Student: How does a binder cover an exposed tryptophan and its greasy neighbours while also satisfying the charges and backbone groups around them? That is the problem at this site on Muramidase-2 from Eubacteriales.

The target sequence is: MEMVQYTVRPGNTLFGIAQFFQTTVNDILKYNNIQTPDAIFVGQVLTVPAGSAETQYHVARPGDSLWIIAQMHGTTVDNLSRLNGLSNPNVIYPGQIIKVR

The starting minibinder, of 89 residues, is: MEYSEEEVDEIRSNIYNQAQEMSTSEIRSALRELISIAKERKRKGTLSRLLRRLMIDFVEHSKERLKDSEDKEIHELLDKLLDILKSKN

The predicted pose of the binder on its target:
Amino acid sequence: MEMVQYTVRPGNTLFGIAQFFQTTVNDILKYNNIQTPDAIFVGQVLTVPAGSAETQYHVARPGDSLWIIAQMHGTTVDNLSRLNGLSNPNVIYPGQIIKVR
Amino acid sequence: MEYSEEEVDEIRSNIYNQAQEMSTSEIRSALRELISIAKERKRKGTLSRLLRRLMIDFVEHSKERLKDSEDKEIHELLDKLLDILKSKN
């Protein structure tokens, strides 16, 4: 875990920032004394506990979509595609190992 | 195998939170992606009852959050996805 200083940019959310730094919204809130996820503003400097989320994998089950895997693990299809080098999020197979953080 | 009741509750909670926390731009991107997934799964006969229900949850939460938005495209995407999910095939 590395404490990183990050300046909020237009369009950022705590959710997106947490995904980028492999941490959680709760951990960001904890280290910045923020009450709710929507209480950030452009230009605010956050102390981000980068890498505080442990690496985790999901083994794709029959019928999974990348979207449902993302929802199960509190992330996004875009983040999963980035983490796993996937060009087509509609194509996953049962038994495929998906890095989720 | 199948998702447990606890896993489904977690998924539904995360769907609600994303609908509240995502930017309008992120919601549009997610809707385009979900439309693509729903169409392909429906064409192949692989759109499970669970996946359909969860996508409907996302649409309904997003519609409530965005009910006063004047963004015509996002409302069109929400309606399109809902139509795909609820139409008989």

Tutor: It brings three helices to the site. Every effect on binding here is a computed judgement of a predicted interface, so neither structures nor outcomes are measured. I label target residues as such; all others are the binder's. Each step is compared with the working design, the best so far, which changes only when a variant beats it.

Student: Does R41L outperform the starting design?

Tutor: No, it is predicted to underperform. R41, on helix 2, hydrogen-bonds to the backbone of target G63 and D64. A leucine side chain cannot make those bonds, which may be why the variant has no reliable placement.

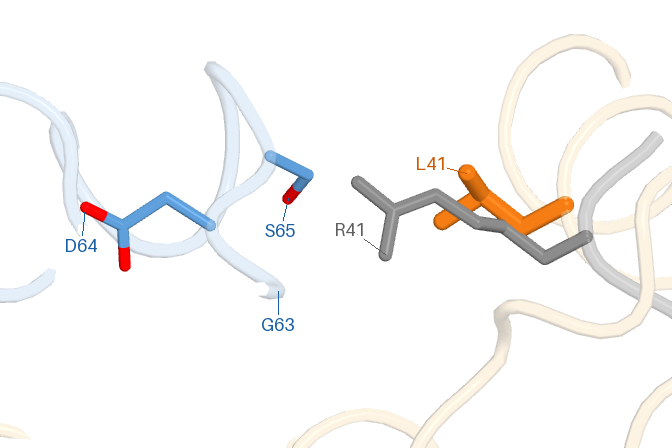
R41L is shown near target G63, D64 and S65, with the old side chain gray, the new one orange and target residues blue. Throughout, dashed lines are the polar contacts of just the one model drawn; only those that persist from model to model count as bonds in the text.

Student: Should Q18I be considered a gain-of-binding variant?

Tutor: No, it is predicted to lose binding. Q18, on helix 1, lies against target F15 and hydrogen-bonds to target Q71 and the backbone of target T75. Isoleucine leaves the docking uncertain, probably because it cannot replace those polar links.

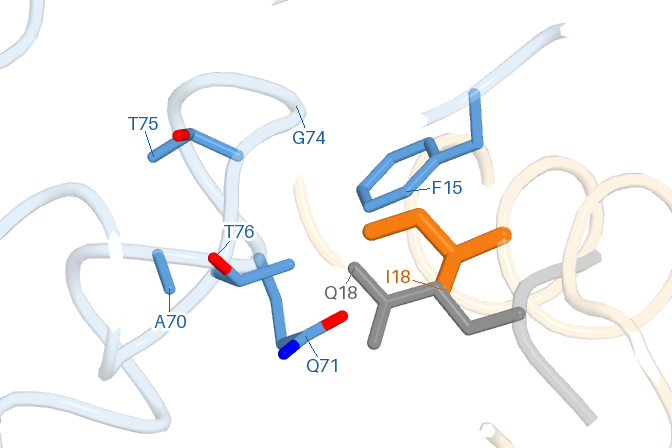
Q18I is shown with target F15, Q71 and T75.

Student: How would you categorise I15V?

Tutor: Affinity-reducing, by prediction. I15, on helix 1, rests against target W67 and Q71. Valine is one carbon smaller and may fall short of them, though no dependable complex emerges to confirm that.

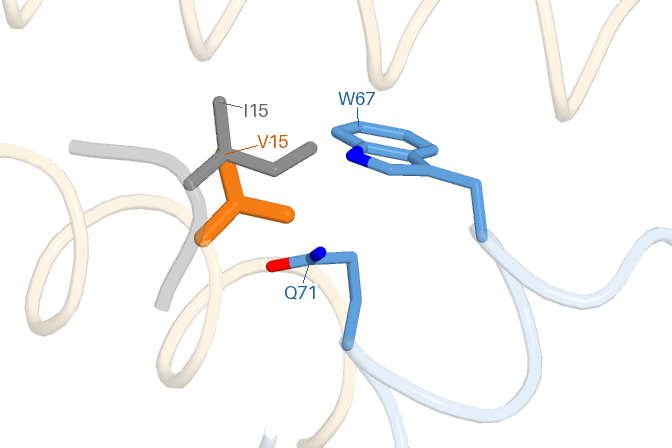
I15V is shown with target W67 and Q71.

Student: Does L54Y bind better than the working design?

Tutor: No, it is expected to bind worse. L54, on helix 3, meets target W67 and I68. With tyrosine the binding arrangement is unclear; perhaps a rigid ring fits poorly there.

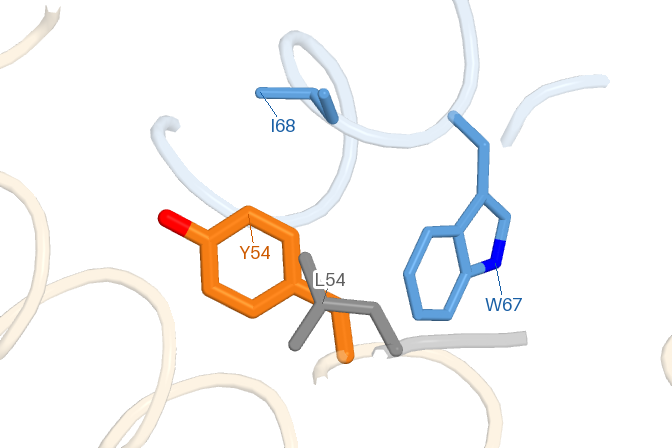
L54Y is shown beside target W67 and I68.

Student: Does S23A gain binding?

Tutor: No, predicted binding is about the same. This loop serine only grazes target G11 and T13, and alanine grazes just the latter, so little seems at stake. S23 stays.

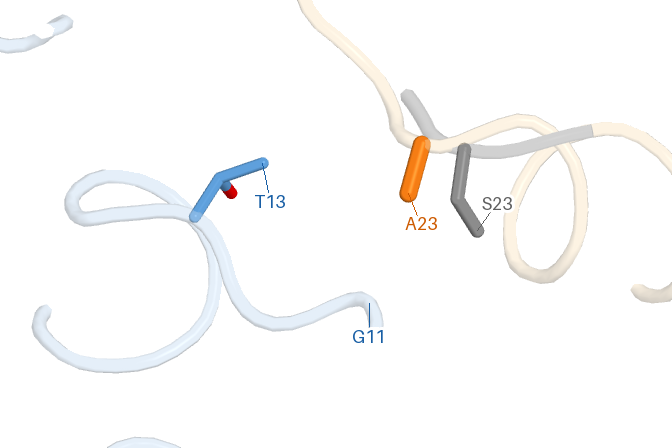
S23A is shown near target G11 and T13.

Student: Which category fits L34F?

Tutor: It reduces predicted affinity. L34, on helix 2, sits against target W67. Phenylalanine is also hydrophobic, yet gives no trustworthy complex, suggesting that shape matters beside this tryptophan.

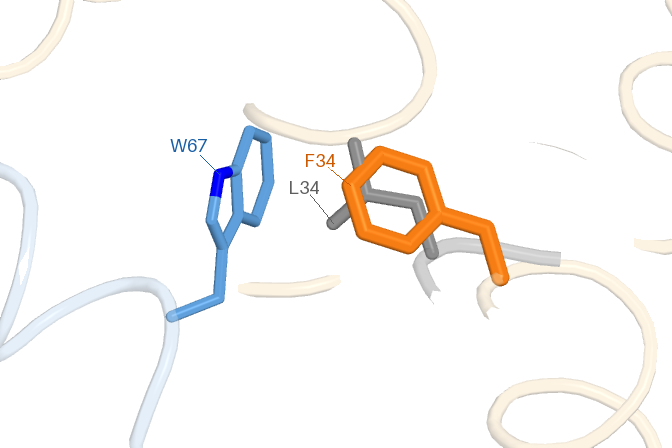
L34F is shown with target W67.

Student: Does I11Y outperform the working design?

Tutor: No, its computed binding is weaker. I11, on helix 1, nestles against target Q71 and M72. Tyrosine may be too bulky, although the variant's position is too uncertain to show a clash.

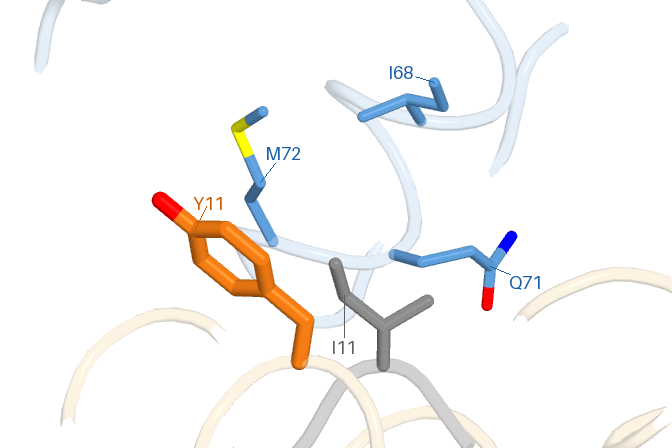
I11Y is shown with target I68, Q71 and M72.

Student: Is I37L a gain-of-binding substitution?

Tutor: Yes, it is predicted to gain binding, and it enters the working design. On helix 2, isoleucine only brushes target W67 and N90, whereas leucine settles against target S65. Moving the branch one carbon outward apparently improves the fit without adding size.

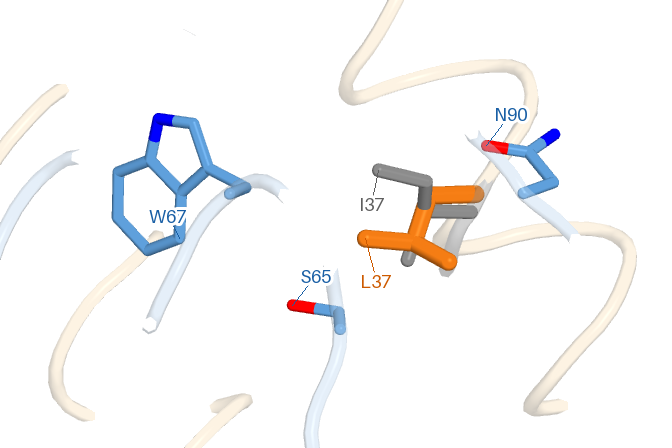
I37L is shown with target S65, W67 and N90.

Student: How does E33H classify?

Tutor: Affinity-enhancing in the prediction, by a large margin, so it is carried forward. E33, on helix 2, touches target V77 but puts a negative charge near target D78. Histidine keeps that packing, adds target P89 and presumably relieves the repulsion.

Elsewhere, S29 gains a hydrogen bond to target D78, I11 reaches target I68, and N14 leans on target Q71. E7 loses contact with target M72, and L54 with target I68, so the effect may involve a wider adjustment.

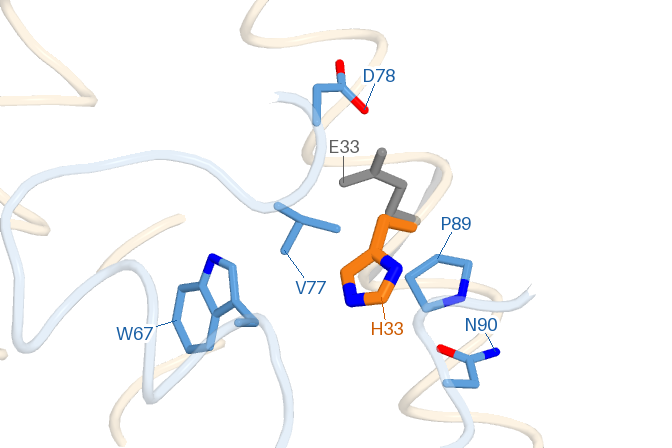
E33H is shown with target V77, D78 and P89.

Student: Does N14D outperform this new working design?

Tutor: No, it is predicted to underperform. N14, on helix 1, hydrogen-bonds to the backbone of target Q71, while aspartate merely skims target Q71 and M72. The missing amide donor is a likely cause. I11 and L37 also lose some packing, despite new contacts at Q18 and L54.

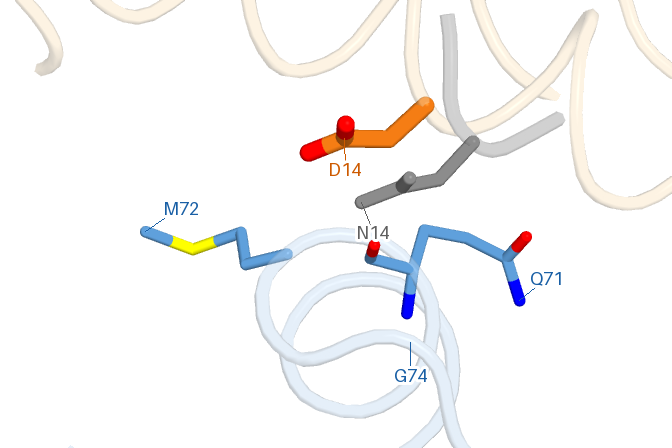
N14D is shown with target Q71, M72 and G74.

Student: Should L34W count as a gain in binding?

Tutor: No, the predicted loss is large. Where leucine fits against target W67, tryptophan yields no convincing bound arrangement. As with phenylalanine, the ring probably needs more room than it has.

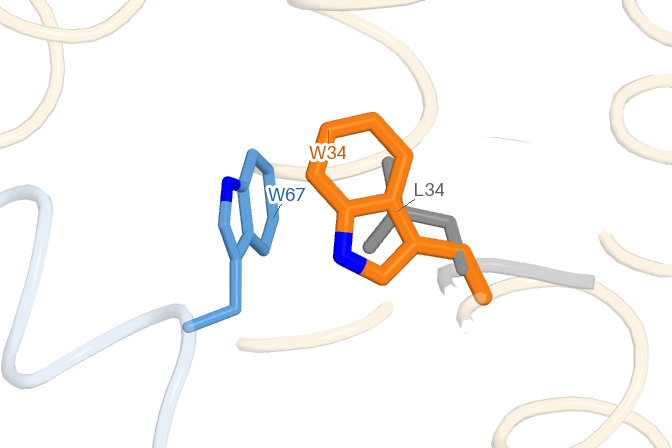
L34W is shown beside target W67.

Student: What is the category for E10Q?

Tutor: Affinity-neutral, as modelled, so E10 stays. On helix 1, glutamate and glutamine alike make only glancing contact with target Q71 and M72. Removing the charge while keeping the shape creates no new interaction, which suggests that the charge matters little here.

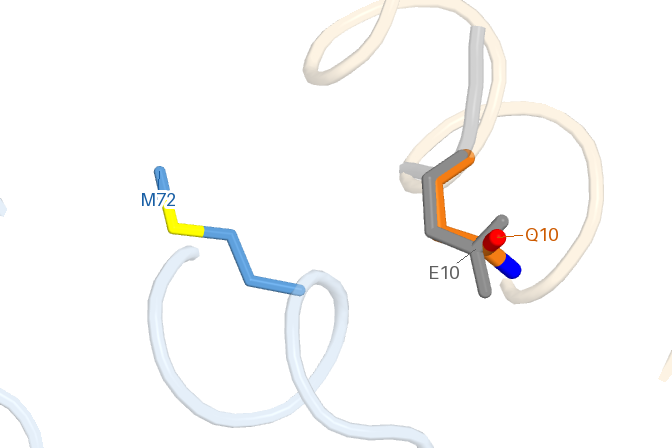
E10Q is shown near target M72.

Student: Does L34D outperform the working design?

Tutor: No, its computed binding is far weaker, and it has no reliable placement. Aspartate is small, so bulk cannot be the whole story at this position. It likely sacrifices leucine's hydrophobic contact with target W67 and puts a charge where water is scarce.

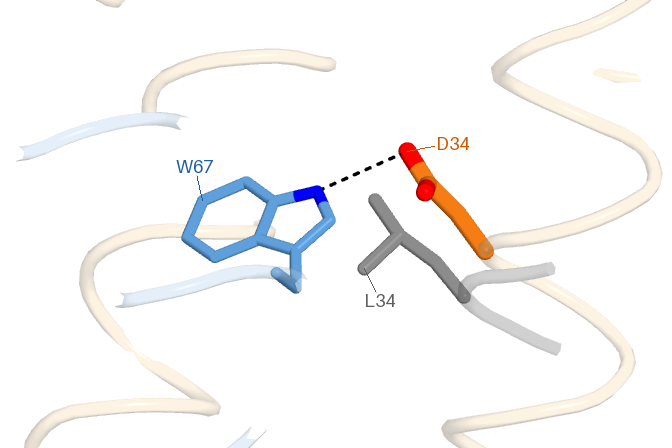
L34D is shown with target W67.

Student: Should L54R be considered a gain-of-binding variant?

Tutor: No, the predicted effect is neutral, and L54 is kept. In the working design, leucine lies against target W67. Arginine holds that contact and reaches target I68, while N14 picks up target G74, yet these additions bring no clear benefit. Arginine's flexible carbon chain may stand in for leucine while its charged tip stays in water, an adjustment the rigid tyrosine perhaps cannot make.

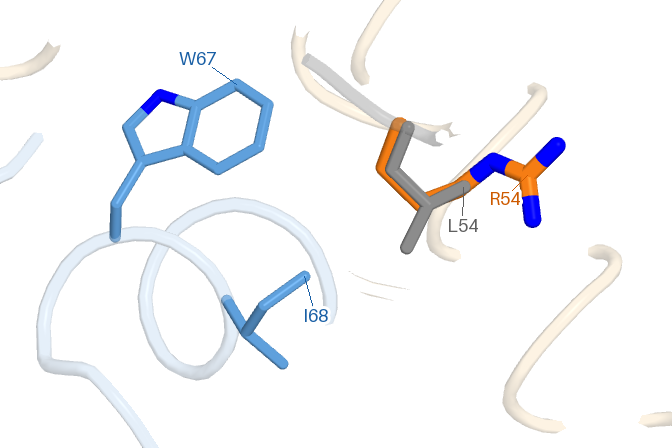
L54R is shown with target W67 and I68.

Student: How would you categorise M1Q+E10I+E40Y?

Tutor: Affinity-enhancing, by prediction, and all three substitutions join the working design. At the start of the chain, M1 rests on target R61, whereas Q1 rests on target P62. On helix 1, I10 sits against target M72, which glutamate only grazes, pairing two hydrophobic side chains. On helix 2, Y40 gives up glutamate's hydrogen bond to target N90 and lies against target N90 and V91 instead. Broader packing is a plausible reason for the gain, but this step cannot assign it to any one substitution.

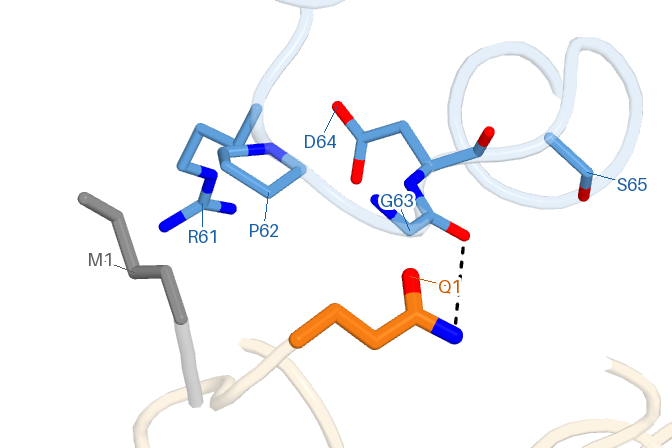
M1Q is shown with target R61, P62 and D64.

Student: Does Q1M, restoring the methionine, outperform that design?

Tutor: No, they are predicted to perform alike, so Q1 stays. Either side chain lies against target P62. Since undoing this substitution costs nothing evident, the preceding gain probably comes from E10I, E40Y or both, though those two remain unseparated.

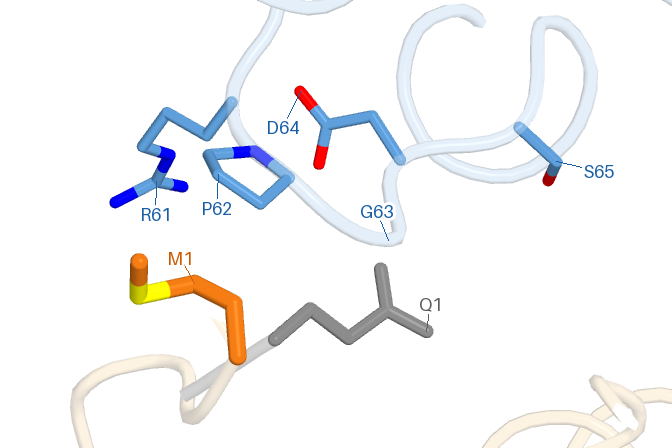
Q1M is shown with target R61, P62 and D64.

Student: Does N14D gain binding in this newer working design?

Tutor: No, it is again expected to lose binding. Asparagine's hydrogen bond to the backbone of target Q71 disappears, and aspartate hardly reaches target Q71 or M72. I10 also loses its packing with target M72, and I11 with target I68 and Q71, although Y3 and L54 gain some. The same result in two backgrounds suggests that the amide helps seat this stretch of helix 1.

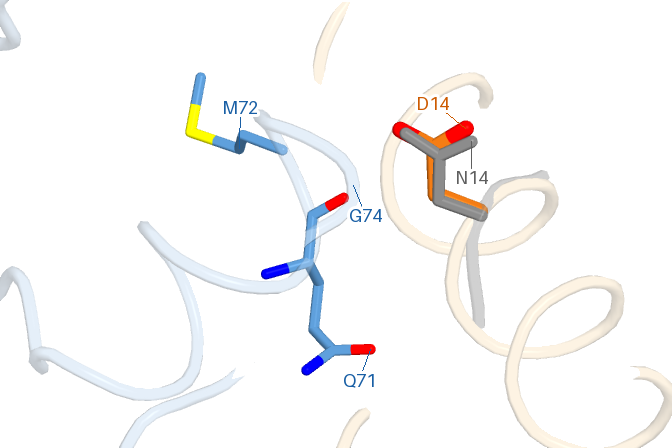
N14D is shown near target Q71, M72 and G74.

Student: Which category fits L34Y?

Tutor: Strongly affinity-reducing, as computed. Tyrosine touches target W67, as leucine does, and even hydrogen-bonds to it. However, F58 on helix 3 loses its own contact with target W67, and I11 loses target I68. The ring seems to fit only at its neighbours' expense, so an extra hydrogen bond need not mean a better interface.

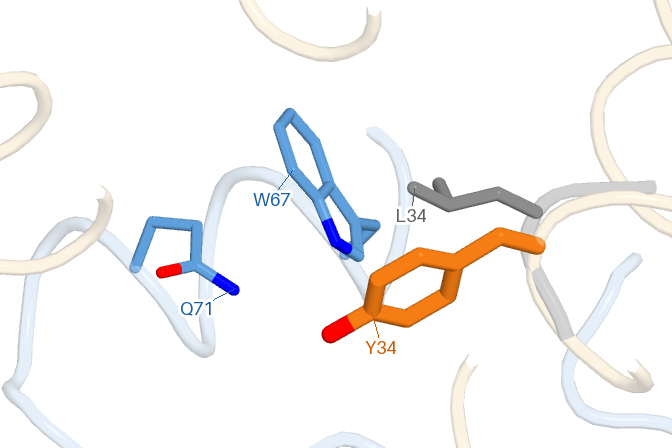
L34Y is shown with target W67 and Q71.

Student: Does I15K outperform the working design?

Tutor: No, it is predicted to underperform by a wide margin. Isoleucine rests against target W67 and Q71, while lysine finds no consistent partner on the target. I10 loses target M72, I11 loses target I68, and Q18 loses its hydrogen bond to target Q71, with only Y3 gaining packing, against target D64. Together with I15V, this suggests that the position needs both hydrophobicity and enough size.

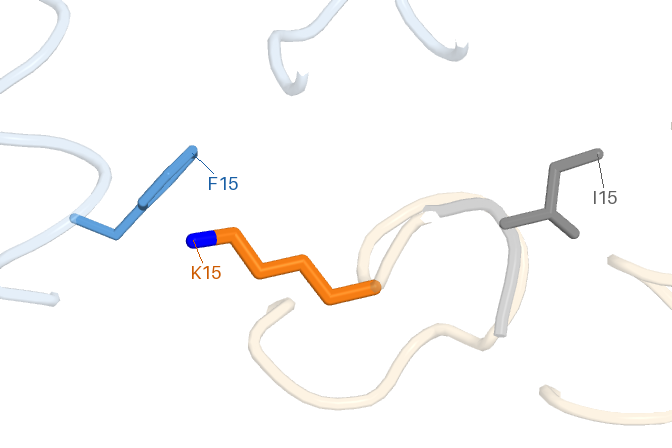
I15K is shown near target F15, with the old binder laid onto the new pose.

Student: Which design is best overall?

Tutor: The one carrying M1Q+E10I+E33H+I37L+E40Y. It is predicted to bind far better than the start, and its interface is modelled with confidence.

Its sequence is: QEYSEEEVDIIRSNIYNQAQEMSTSEIRSALRHLISLAKYRKRKGTLSRLLRRLMIDFVEHSKERLKDSEDKEIHELLDKLLDILKSKN

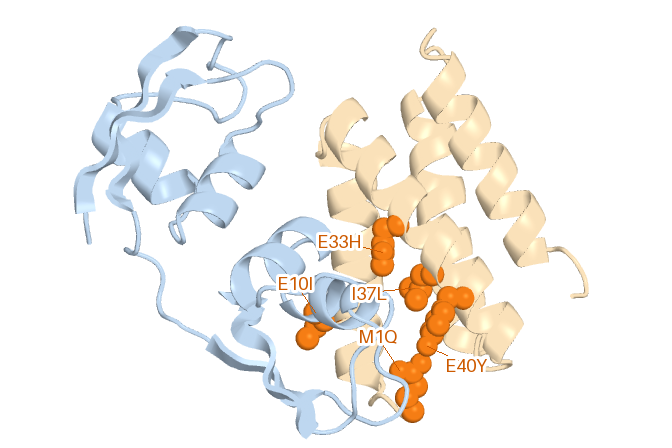
The whole final complex is shown with the target pale blue, the binder pale orange and the side chains that differ from the start as orange spheres.

Student: So what does this target want from a binder?

Tutor: The predictions favor a closely fitted hydrophobic surround for target W67, supplied by I15, L34, L51, L54, M55 and F58, with I11 covering target I68, Q71 and M72. The roles of L51, M55 and F58 are inferred from contacts alone. Around that core, they favor hydrogen-bond donors that reach the target's backbone: N14, Q18 and R41.

Along helix 2, they prefer histidine to glutamate at 33, near target V77, D78 and P89, and leucine to isoleucine at 37, beside target S65. I10 and Y40, taken together, appear to extend the packing usefully. Positions 1 and 23 tolerate the substitutions tried, and 54 accepts arginine.

They disfavor aromatic rings at 11, 34 and 54, a smaller or charged side chain at 15, acids at 14, 33 and 34, and hydrophobic replacements for the donors at 18 and 41.